# Designing an antibody Fv against a bacterial HTH LytTR-type domain-containing protein

The starting design was an antibody Fv that sat across strands, loops and a helix of its target, a bacterial HTH LytTR-type domain-containing protein.

Target sequence: MKLTVEEHPGLPDIEVDIRCPSIDRRVEAIVAAANAAERRLLGANEQGTFILEPAQVLYAESVDGRSFLYGRDRVLESPLRLYELEAELAGSEFVRASKSLLVNFDAVRGLRPYPNARIELILENGEHLIASRQYAPAIKRKIGL

Starting design: VH: QVQLQESGPGLVKPSETLSLTCTVSGFSVSGADWHWVRQAPGKGLEWLGVIEPGGDTEYNTPFTSRLTISVDTSKNQFSLKLSSVTAADTAVYYCARSKERVLEHWGQGTLVTVSS VL: EIVLTQSPDFQSVTPKEKVTITCRASQSVLFMLHWYQQKPDQSPKLLIKHASDLESGIPSRFSGSGSGTDFTLTINSLEAEDAATYYCQQGYRYPWTFGQGTKLEIK

Here is the predicted structure of the unmutated complex.
């Protein structure tokens, strides 16, 4: 299989062109991966239901079995449980930081030690989140430590 | 592909404990939210409670003192225990799995009669 | 506790007609309102999830609409096998609750 990627800054969106002698299980797997890259999230508040890109979410928080997506300018409730969000966002920049937190590491600007083997995460919007001891190893792996 | 099957005694004496097991096939019991729902003869559906991944539970208010939901990962099962039963607890009991906060997969149901 | 009130409780309907069942919630459940069909001696079967999302394998004559407190299940061109009891259910907040049911019969 030959794979080439070209960067074109003026292009309005990603173009995927697959040339193959026949459509087989490998071609279908590539198509499935391309569709997953177009992933969308649903969130709602009293104003309505909204479709989001994962990049618009700084973190998700679970409160009493309800999942909240915290964006830069709004908070929306997801129909997905936090563990379902984690599975949906597998392979992305989202990392589980505690029993109740799923954090987009593209939004993290700083980390520092916190008492009892925890980690403080400092987000781009100035919020501070605490990763629990149980999840600290996964965070260290995400950042290459 | 996910299949749920309730099992347990169909007759329970008043004041005793109703005990049911749901056997899960095609999915790990550790990976989802698992519910119990019941339906008294000729009546509507009543949500009893849920057990979440990690073992946390939520119970419907009338049942908080009598209901226990638990998981047995070695048998891929989850269970219901309802203590101090009366005739009002006679119902068909369903186990169910939720996905995206929707009861998507249901067992076939098992009738439990509370009688002397 | 969030109370769901269905209307009507019972309806006798001629085949091929359009049927509308409503569900009103005592407080907003956003879009987290689901519809189930139950035939005698069977477990409930999911029809519509999240107000309007048709479950895989359900005929396209079924549709759902609404948000917040007011929801509707519609059956376009009713068929004989649609004789059943229909329940709405909210998955917004524990305890989860069901409507009282709507029984449809065929004339």
């Amino acid at each position: 299989m030959k794979l080439t990627v070209e960067e074109h800054p003026g292009l309005p969106d990603i173009e995927v062109d697959i040339r193959c002698p026949s459509i087989d299980r490998r071609v279908e797997a590539i198509v499935a991966a391309a569709n997953a890259a177009e992933r969308r999230l649903l969130g709602a508040n009293e104003q309505g239901t909204f479709i989001l890109e994962p990049a618009q979410v700084l973190y998700a928080e679970s409160v009493d079995g309800r999942s909240f997506l915290y964006g830069r300018d709004r908070v929306l409730e997801s129909p997905l449980r936090l563990y379902e969000l984690e599975a949906e966002l597998a392979g992305s920049e989202f990392v589980r930081a505690s029993k109740s937190l799923l954090v987009n590491f593209d939004a993290v600007r700083g980390l520092r030690p916190y008492p009892n083997a925890r980690i403080e995460l400092i987000l781009e919007n100035g919020e501070h989140l605490i990763a629990s001891r149980q999840y600290a190893p996964a965070i260290k792996r995400k950042i290459g430590l | 592909q996910v299949q749920l099957q309730e099992s347990g005694p169909g007759l329970v004496k008043p004041s005793e404990t109703l005990s049911l097991t749901c056997t899960v096939s095609g999915f790990s019991v550790s990976g989802a939210d698992w519910h119990w729902v019941r339906q008294a003869p000729g009546k509507g559906l009543e949500w009893l409670g849920v057990i979440e991944p990690g073992g946390d539970t939520e119970y419907n208010t009338p049942f908080t003192s009598r209901l226990t939901i638990s998981v047995d990962t070695s048998k891929n099962q989850f269970s219901l225990k309802l203590s101090s039963v009366t005739a009002a607890d006679t119902a068909v009991y369903y186990c169910a799995r939720s996905k995206e906060r929707v009861l998507e997969h249901w067992g076939q149901g098992t009738l439990v009669t509370v009688s002397s | 506790e969030i109370v769901l009130t269905q209307s009507p409780d019972f309806q006798s309907v001629t085949p091929k007609e359009k049927v509308t069942i409503t569900c009103r919630a005592s407080q907003s459940v956003l879009f987290m309102l689901h519809w189930y069909q139950q035939k005698p001696d069977q477990s409930p079967k999911l029809l519509i999830k999240h107000a309007s999302d048709l479950e895989s394998g359900i005929p396209s004559r079924f549709s759902g609409s609404g948000s917040g407190t007011d929801f509707t299940l519609t059956i376009n061109s009713l068929e004989a096998e649609d004789a059943a009891t229909y329940y709405c259910q909210q998955g917004y907040r524990y305890p989860w609750t069901f409507g009282q049911g709507t029984k449809l019969e065929i004339k």

All structures and binding effects described here were computed, and none was tested experimentally. Binder residues are labeled VH or VL and numbered sequentially along each chain.

VH supplied most of the polar contacts. VH Asp33 and Glu52 formed salt bridges with target Arg81, VH Asp56 with target Lys99, and VH Arg101 with target Glu77. At the helix, VH Asp33 and Pro53 lay against target Tyr83, while the backbone of VH Glu100 hydrogen-bonded to target Glu84. VL Leu30, Phe31, Met32 and His50 covered a patch made of target Ala44, Asn45, Glu77 and Pro79, and VL Tyr92 and Arg93 sat beside target Arg66.

## 1. VL Tyr92Ser and VL Arg93Glu

Together, VL Tyr92Ser and Arg93Glu gave a predicted gain over the starting design, and both were carried forward. The tyrosine had rested against target Arg66 and hydrogen-bonded to it, whereas serine bonded to it through the backbone. VL Met32 also lost contact with target Glu77. VL Glu93 only grazed Arg66, but it replaced a like charge, so relief of repulsion may explain the gain.

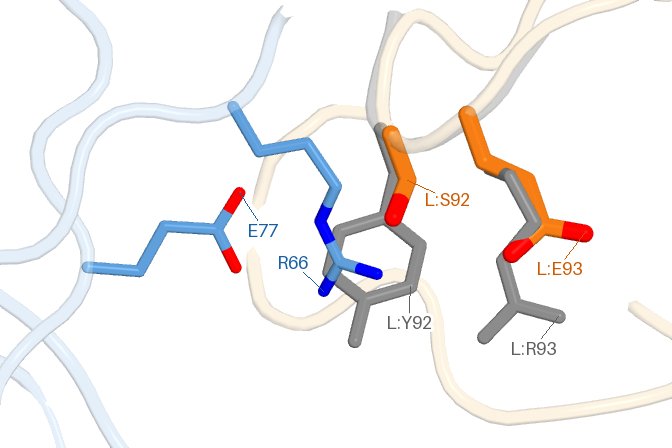
VL Tyr92Ser and Arg93Glu beside target Arg66 and Glu77, with old side chains gray, new ones orange and target residues blue. Each close-up shows one of several predicted models, with close polar atoms joined by dashes; the text counts only contacts that most of the models share.

## 2. VL Met32Phe

With VL Met32Phe, the Fv was predicted to bind better and became the best design so far. Methionine had reached only target Pro79, while the ring spanned Glu77, Ser78 and Pro79, probably because a broad, flat face suits this stretch. VH Arg101 traded a hydrogen bond to the Pro79 backbone for packing against that residue, and VL Leu30 lost contact with Glu77.

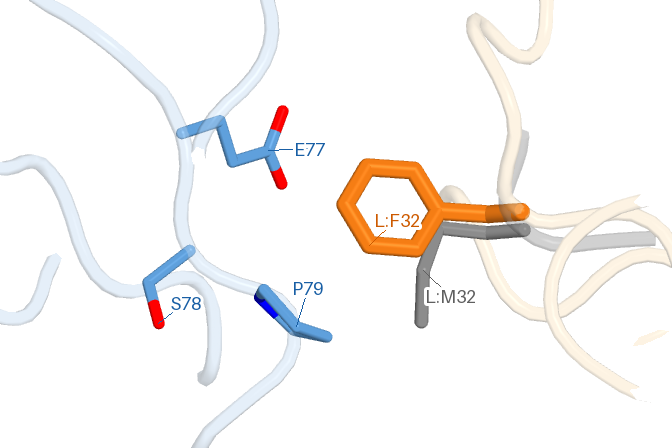
VL Met32Phe with target Glu77, Ser78 and Pro79.

## 3. VL Phe32Asn

VL Phe32Asn brought a large predicted loss. Where the ring had covered target Glu77 through Pro79, asparagine merely brushed Glu77. VH Arg101 also came away from Pro79, and VL Phe31 from target Leu42 and Thr49. A small polar side chain apparently could neither fill the space nor support its neighbors, so phenylalanine stayed.

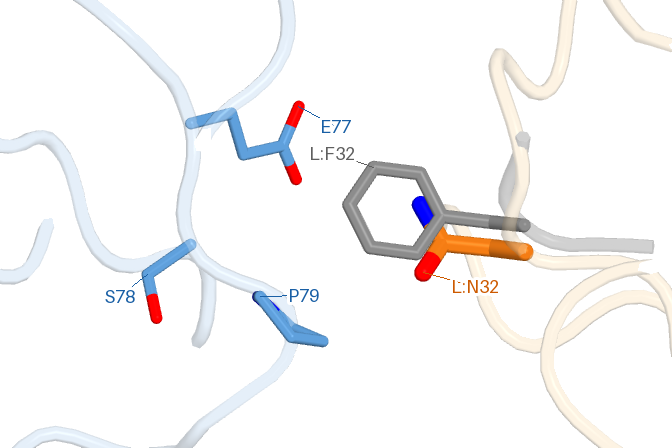
VL Phe32Asn beside target Glu77, Ser78 and Pro79.

## 4. VL Leu30Ser and VL Phe31Met

The design with VL Leu30Ser and Phe31Met was expected to be a much weaker binder than the best design so far. Leucine had covered target Ala44, Asn45 and Glu46, but serine scarcely reached Ala44. Methionine kept the phenylalanine's contacts with target Thr49 and Pro79 while losing Leu42 and Ala44. Thinner nonpolar packing was the likely cost, and neither mutation was kept.

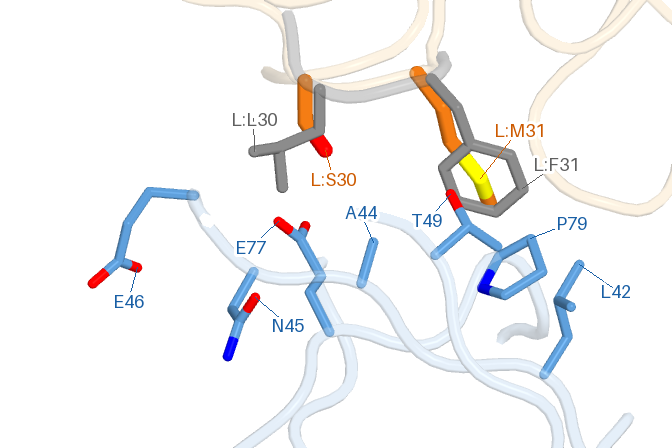
VL Leu30Ser and Phe31Met with target Leu42, Ala44, Asn45, Glu46, Thr49, Glu77 and Pro79.

## 5. VH Glu100Pro and VL Leu30Tyr

Combining VH Glu100Pro with VL Leu30Tyr gave a design predicted to bind far worse, and it was dropped. The glutamate had contacted target Leu80 and Glu84, and the leucine target Ala44 through Glu46. The new design could not be placed reliably, leaving its contacts unknown. Proline may have distorted the backbone that bonded to Glu84, or tyrosine may have been too bulky.

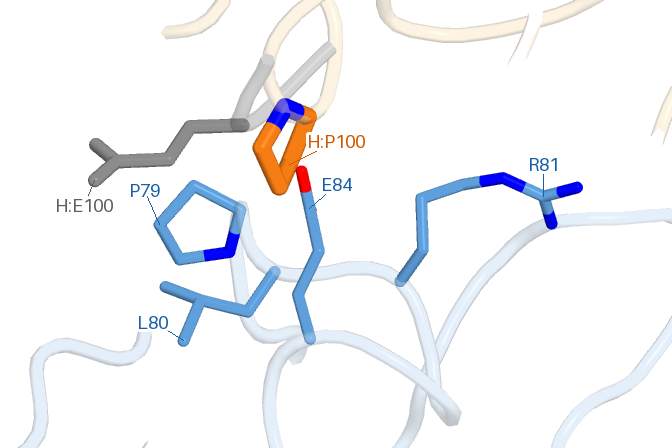
VH Glu100Pro laid onto the earlier design's pose, with target Pro79, Leu80, Arg81 and Glu84.

## 6. VH Arg101Lys and VL Phe32Glu

VH Arg101Lys and VL Phe32Glu produced a large predicted loss and were discarded. The arginine had paired with target Glu77, hydrogen-bonded to the Ser78 backbone and lain against Arg66, Pro79 and Arg81. No dependable binding geometry emerged for the variant. Lysine keeps the charge but lacks arginine's flat hydrogen-bonding group, while glutamate would replace the ring with a negative charge near Glu77. Either could have been responsible.

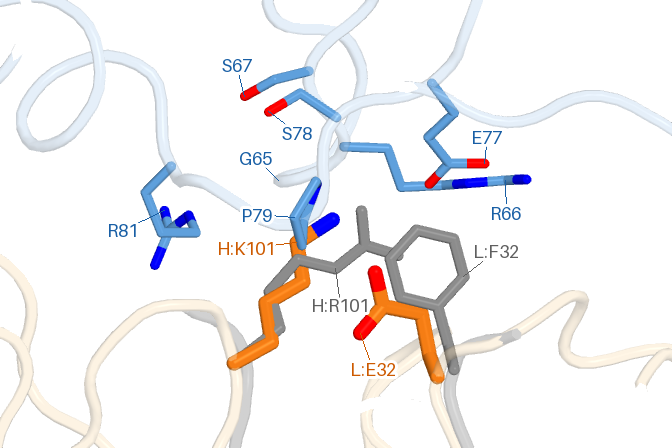
VH Arg101Lys and VL Phe32Glu near target Arg66, Glu77, Ser78, Pro79 and Arg81.

## 7. VH Pro53Ala and VH Arg101Leu

An Fv carrying VH Pro53Ala and Arg101Leu was expected to be a much weaker binder and was set aside. Its position on the target was uncertain, so only the old contacts offer clues. Leucine cannot reproduce arginine's salt bridge with target Glu77, and alanine offers less surface than proline to target Tyr83.

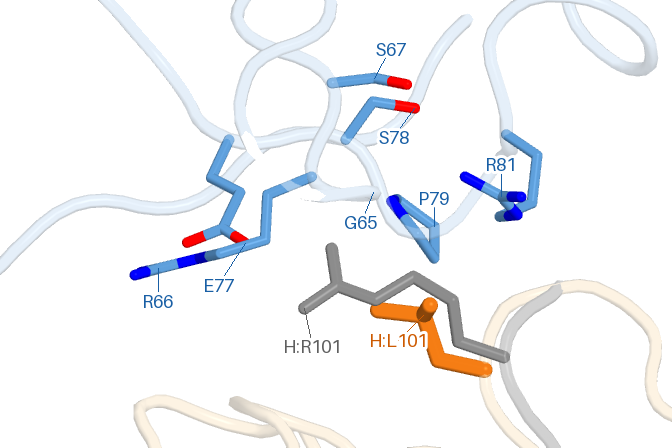
VH Arg101Leu superimposed on the earlier design's pose, near target Arg66, Glu77, Ser78, Pro79 and Arg81.

## 8. VL Glu93Ser

VL Glu93Ser left predicted binding about the same, and glutamate was retained. A marginal contact with target Arg66 gave way to no lasting contact at all. A negative charge therefore seemed unnecessary here, consistent with the first design having benefited from losing the arginine.

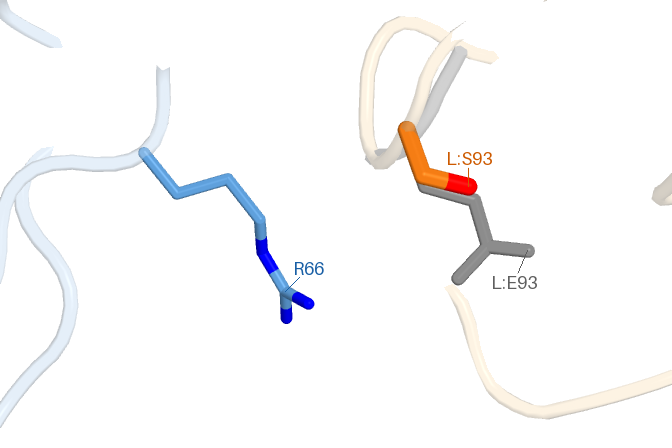
VL Glu93Ser next to target Arg66.

## 9. VL Leu30Trp and VL Glu93Lys

With VL Leu30Trp and Glu93Lys, the design was predicted to bind far worse and went no further. Tryptophan kept target Ala44 and Asn45 but lost Glu46, and lysine made no stable contact. VL Phe31 lost target Leu42 and Thr49, and VL Phe32 lost target Ser78. The large indole may have unsettled the loop, although a positive charge in the vicinity of target Arg66 could also have contributed.

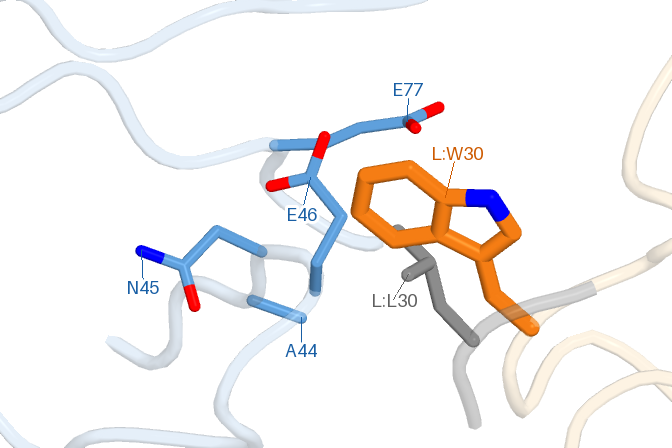
VL Leu30Trp with target Ala44, Asn45, Glu46 and Glu77.

## 10. VH Glu58Ala and VH Glu100Ala

VH Glu58Ala and Glu100Ala made little difference to predicted binding and were not adopted. VH position 58 had no consistent target contact before or after. VH Ala100 lay against target Pro79 instead of Leu80 and preserved the backbone hydrogen bond to Glu84, while VH Arg101 lost its packing with target Arg81. Both glutamate side chains appeared dispensable.

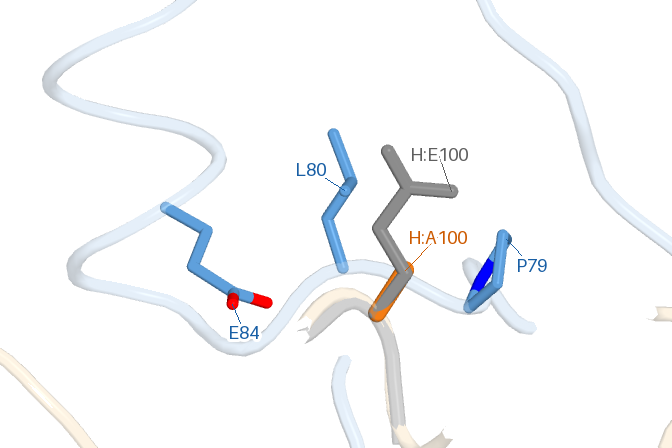
VH Glu100Ala beside target Pro79, Leu80 and Glu84.

## 11. VH Glu100Asp and VL Ser92Gly

Pairing VH Glu100Asp with VL Ser92Gly led to a large predicted loss, so neither was kept. Aspartate retained the backbone bond to target Glu84, but lost Leu80 and brought its own negative charge close to Glu84. Glycine replaced serine's faint contacts with target Arg66 and Glu77 with a backbone hydrogen bond to Arg66. Charge repulsion and a more flexible VL loop are both plausible causes.

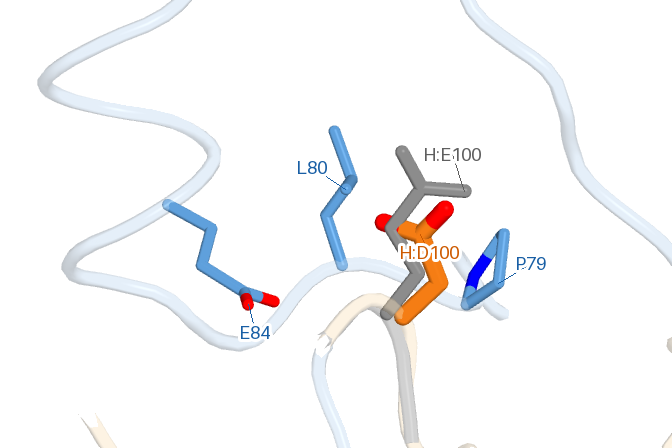
VH Glu100Asp with target Pro79, Leu80 and Glu84.

## 12. VH Asp33Gly

VH Asp33Gly alone was expected to make a much weaker binder, and aspartate stayed. Glycine kept the backbone hydrogen bond to target Tyr83 but lost the side chain's hydrogen bond and packing there, along with the salt bridge to target Arg81. New contacts from VH Glu52 to Tyr83 and from VL Tyr94 to Arg81 apparently could not replace a short acid that engaged both residues at once.

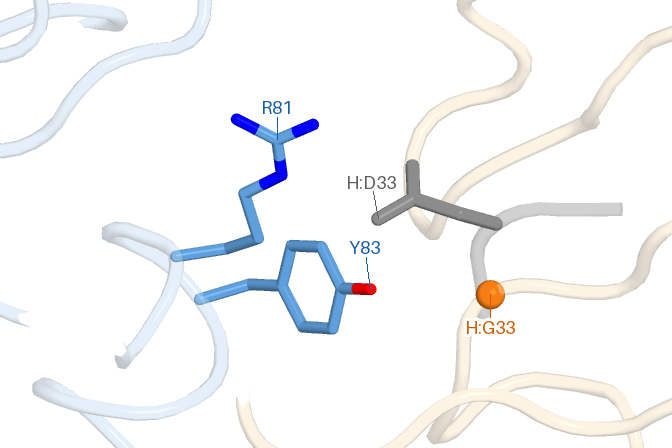
VH Asp33Gly beside target Arg81 and Tyr83.

## 13. VH Asp56Glu and VL Ser92Tyr

The design with VH Asp56Glu and VL Ser92Tyr was predicted to bind about as well as the best design so far, which it did not replace. The longer acid lost the salt bridge to target Lys99, while tyrosine regained its hydrogen bond and packing with target Arg66. These effects may have canceled, or both may have been small.

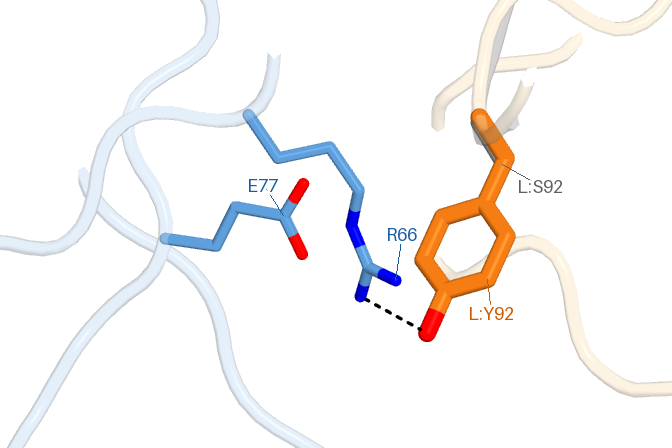
VL Ser92Tyr with target Arg66 and Glu77.

## 14. VH Glu100Leu and VL Leu30Ser

VH Glu100Leu and VL Leu30Ser were dropped after a large predicted loss. The modeled complex was too uncertain to show what became of the old contacts with target Leu80, Glu84 and Ala44 through Glu46. VL Ser30 had also featured in the loss in design 4, which casts suspicion on it, but it was never tried alone.

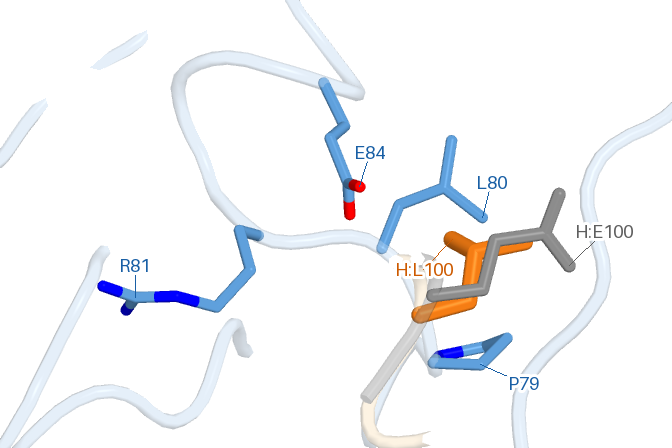
VH Glu100Leu overlaid on the earlier design's pose, with target Pro79, Leu80, Arg81 and Glu84.

## 15. VL Val29Ile and VL Glu93Asn

VL Val29Ile with Glu93Asn was expected to give a stronger binder, and this became the best design so far. Neither valine nor isoleucine made lasting contact with the target, and asparagine only skimmed target Arg66, as glutamate had. VL Phe31 even lost contact with target Thr49. The contacts do not explain the gain, though isoleucine might have helped support the loop from within.

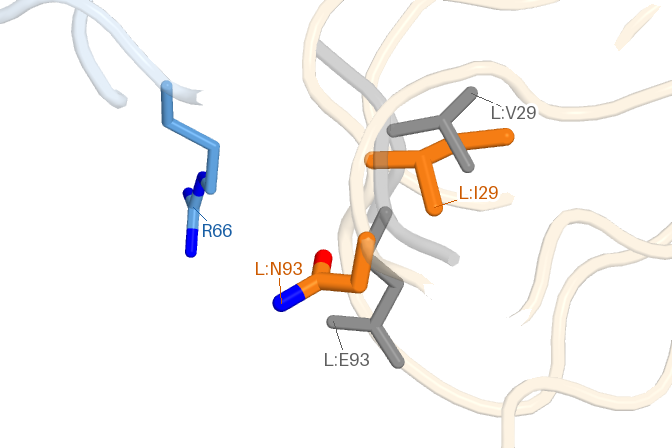
VL Val29Ile and Glu93Asn, shown with target Arg66.

## 16. VH Glu100Asp and VL Phe32Tyr

Adding VH Glu100Asp and VL Phe32Tyr gave a design predicted to bind much worse, and both were discarded. No trustworthy arrangement on the target was found. Aspartate may again have lost target Leu80 and approached the like charge of Glu84. Alternatively, tyrosine's hydroxyl may have fitted poorly where phenylalanine met target Glu77 through Pro79.

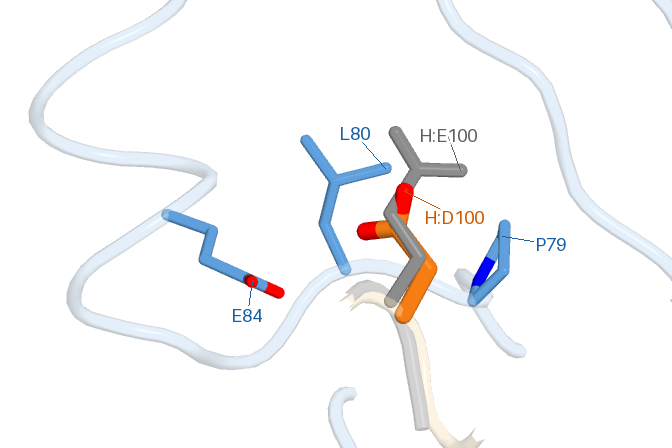
VH Glu100Asp placed on the earlier design's pose, with target Pro79, Leu80 and Glu84.

## 17. VL Leu30Val

VL Leu30Val resulted in a predicted loss, so leucine remained. Leucine had lain across target Ala44, Asn45 and Glu46, whereas the shorter valine made only glancing contact with Ala44 and Asn45. Since both are nonpolar, reach and shape probably mattered here as well as hydrophobicity.

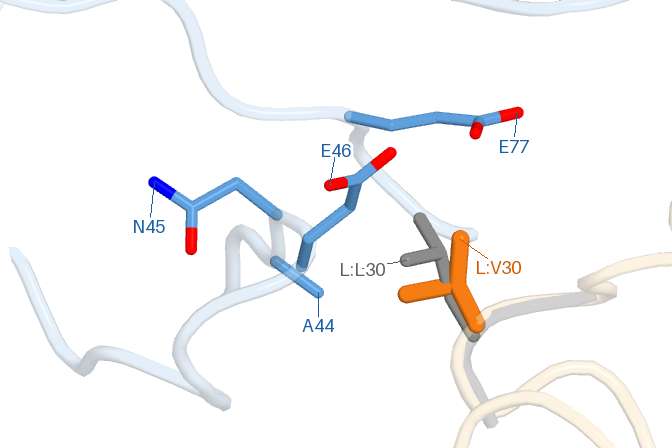
VL Leu30Val beside target Ala44, Asn45, Glu46 and Glu77.

## The final design

Design 15 was the best overall and was predicted to bind far better than the start, with a confidently modeled interface. It carried VL Val29Ile, Met32Phe, Tyr92Ser and Arg93Asn, with VH unchanged.

Final design: VH: QVQLQESGPGLVKPSETLSLTCTVSGFSVSGADWHWVRQAPGKGLEWLGVIEPGGDTEYNTPFTSRLTISVDTSKNQFSLKLSSVTAADTAVYYCARSKERVLEHWGQGTLVTVSS VL: EIVLTQSPDFQSVTPKEKVTITCRASQSILFFLHWYQQKPDQSPKLLIKHASDLESGIPSRFSGSGSGTDFTLTINSLEAEDAATYYCQQGSNYPWTFGQGTKLEIK

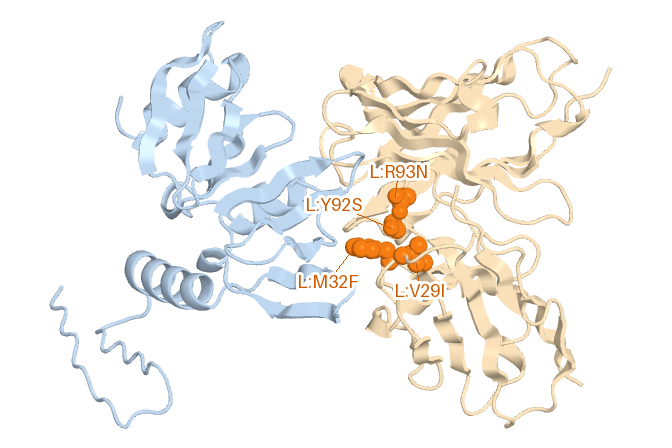
The whole final complex, with the target pale blue, the binder pale orange and side chains that differ from the start as orange spheres.

## What this target wants from a binder

The predictions favor a charged VH surface beside a nonpolar VL patch. In VH, the clearest case is Asp33, which engaged target Arg81 and Tyr83. VH Arg101 opposite target Glu77 also looks worth keeping, although it was only replaced alongside other mutations. VH Glu52 and Asp56 added salt bridges whose individual worth was not established.

In VL, the predictions favor phenylalanine at position 32 over target Glu77 through Pro79, and leucine at position 30 against target Ala44 through Glu46. With less certainty, they favor VL Phe31 between them. VL position 93 accepted acidic or neutral polar side chains, with asparagine faring best in combination with VL Ile29.

The predictions argue against shortening VH Asp33, VL Leu30 or VL Phe32. On the weaker evidence of paired mutations, they also discourage large aromatics at VL position 30, glutamate or tyrosine at VL position 32, and a positive charge at VL position 93 near target Arg66. At VH position 100, whose backbone bonded to target Glu84, they favor glutamate or alanine, since every design with proline, aspartate or leucine there showed a large predicted loss.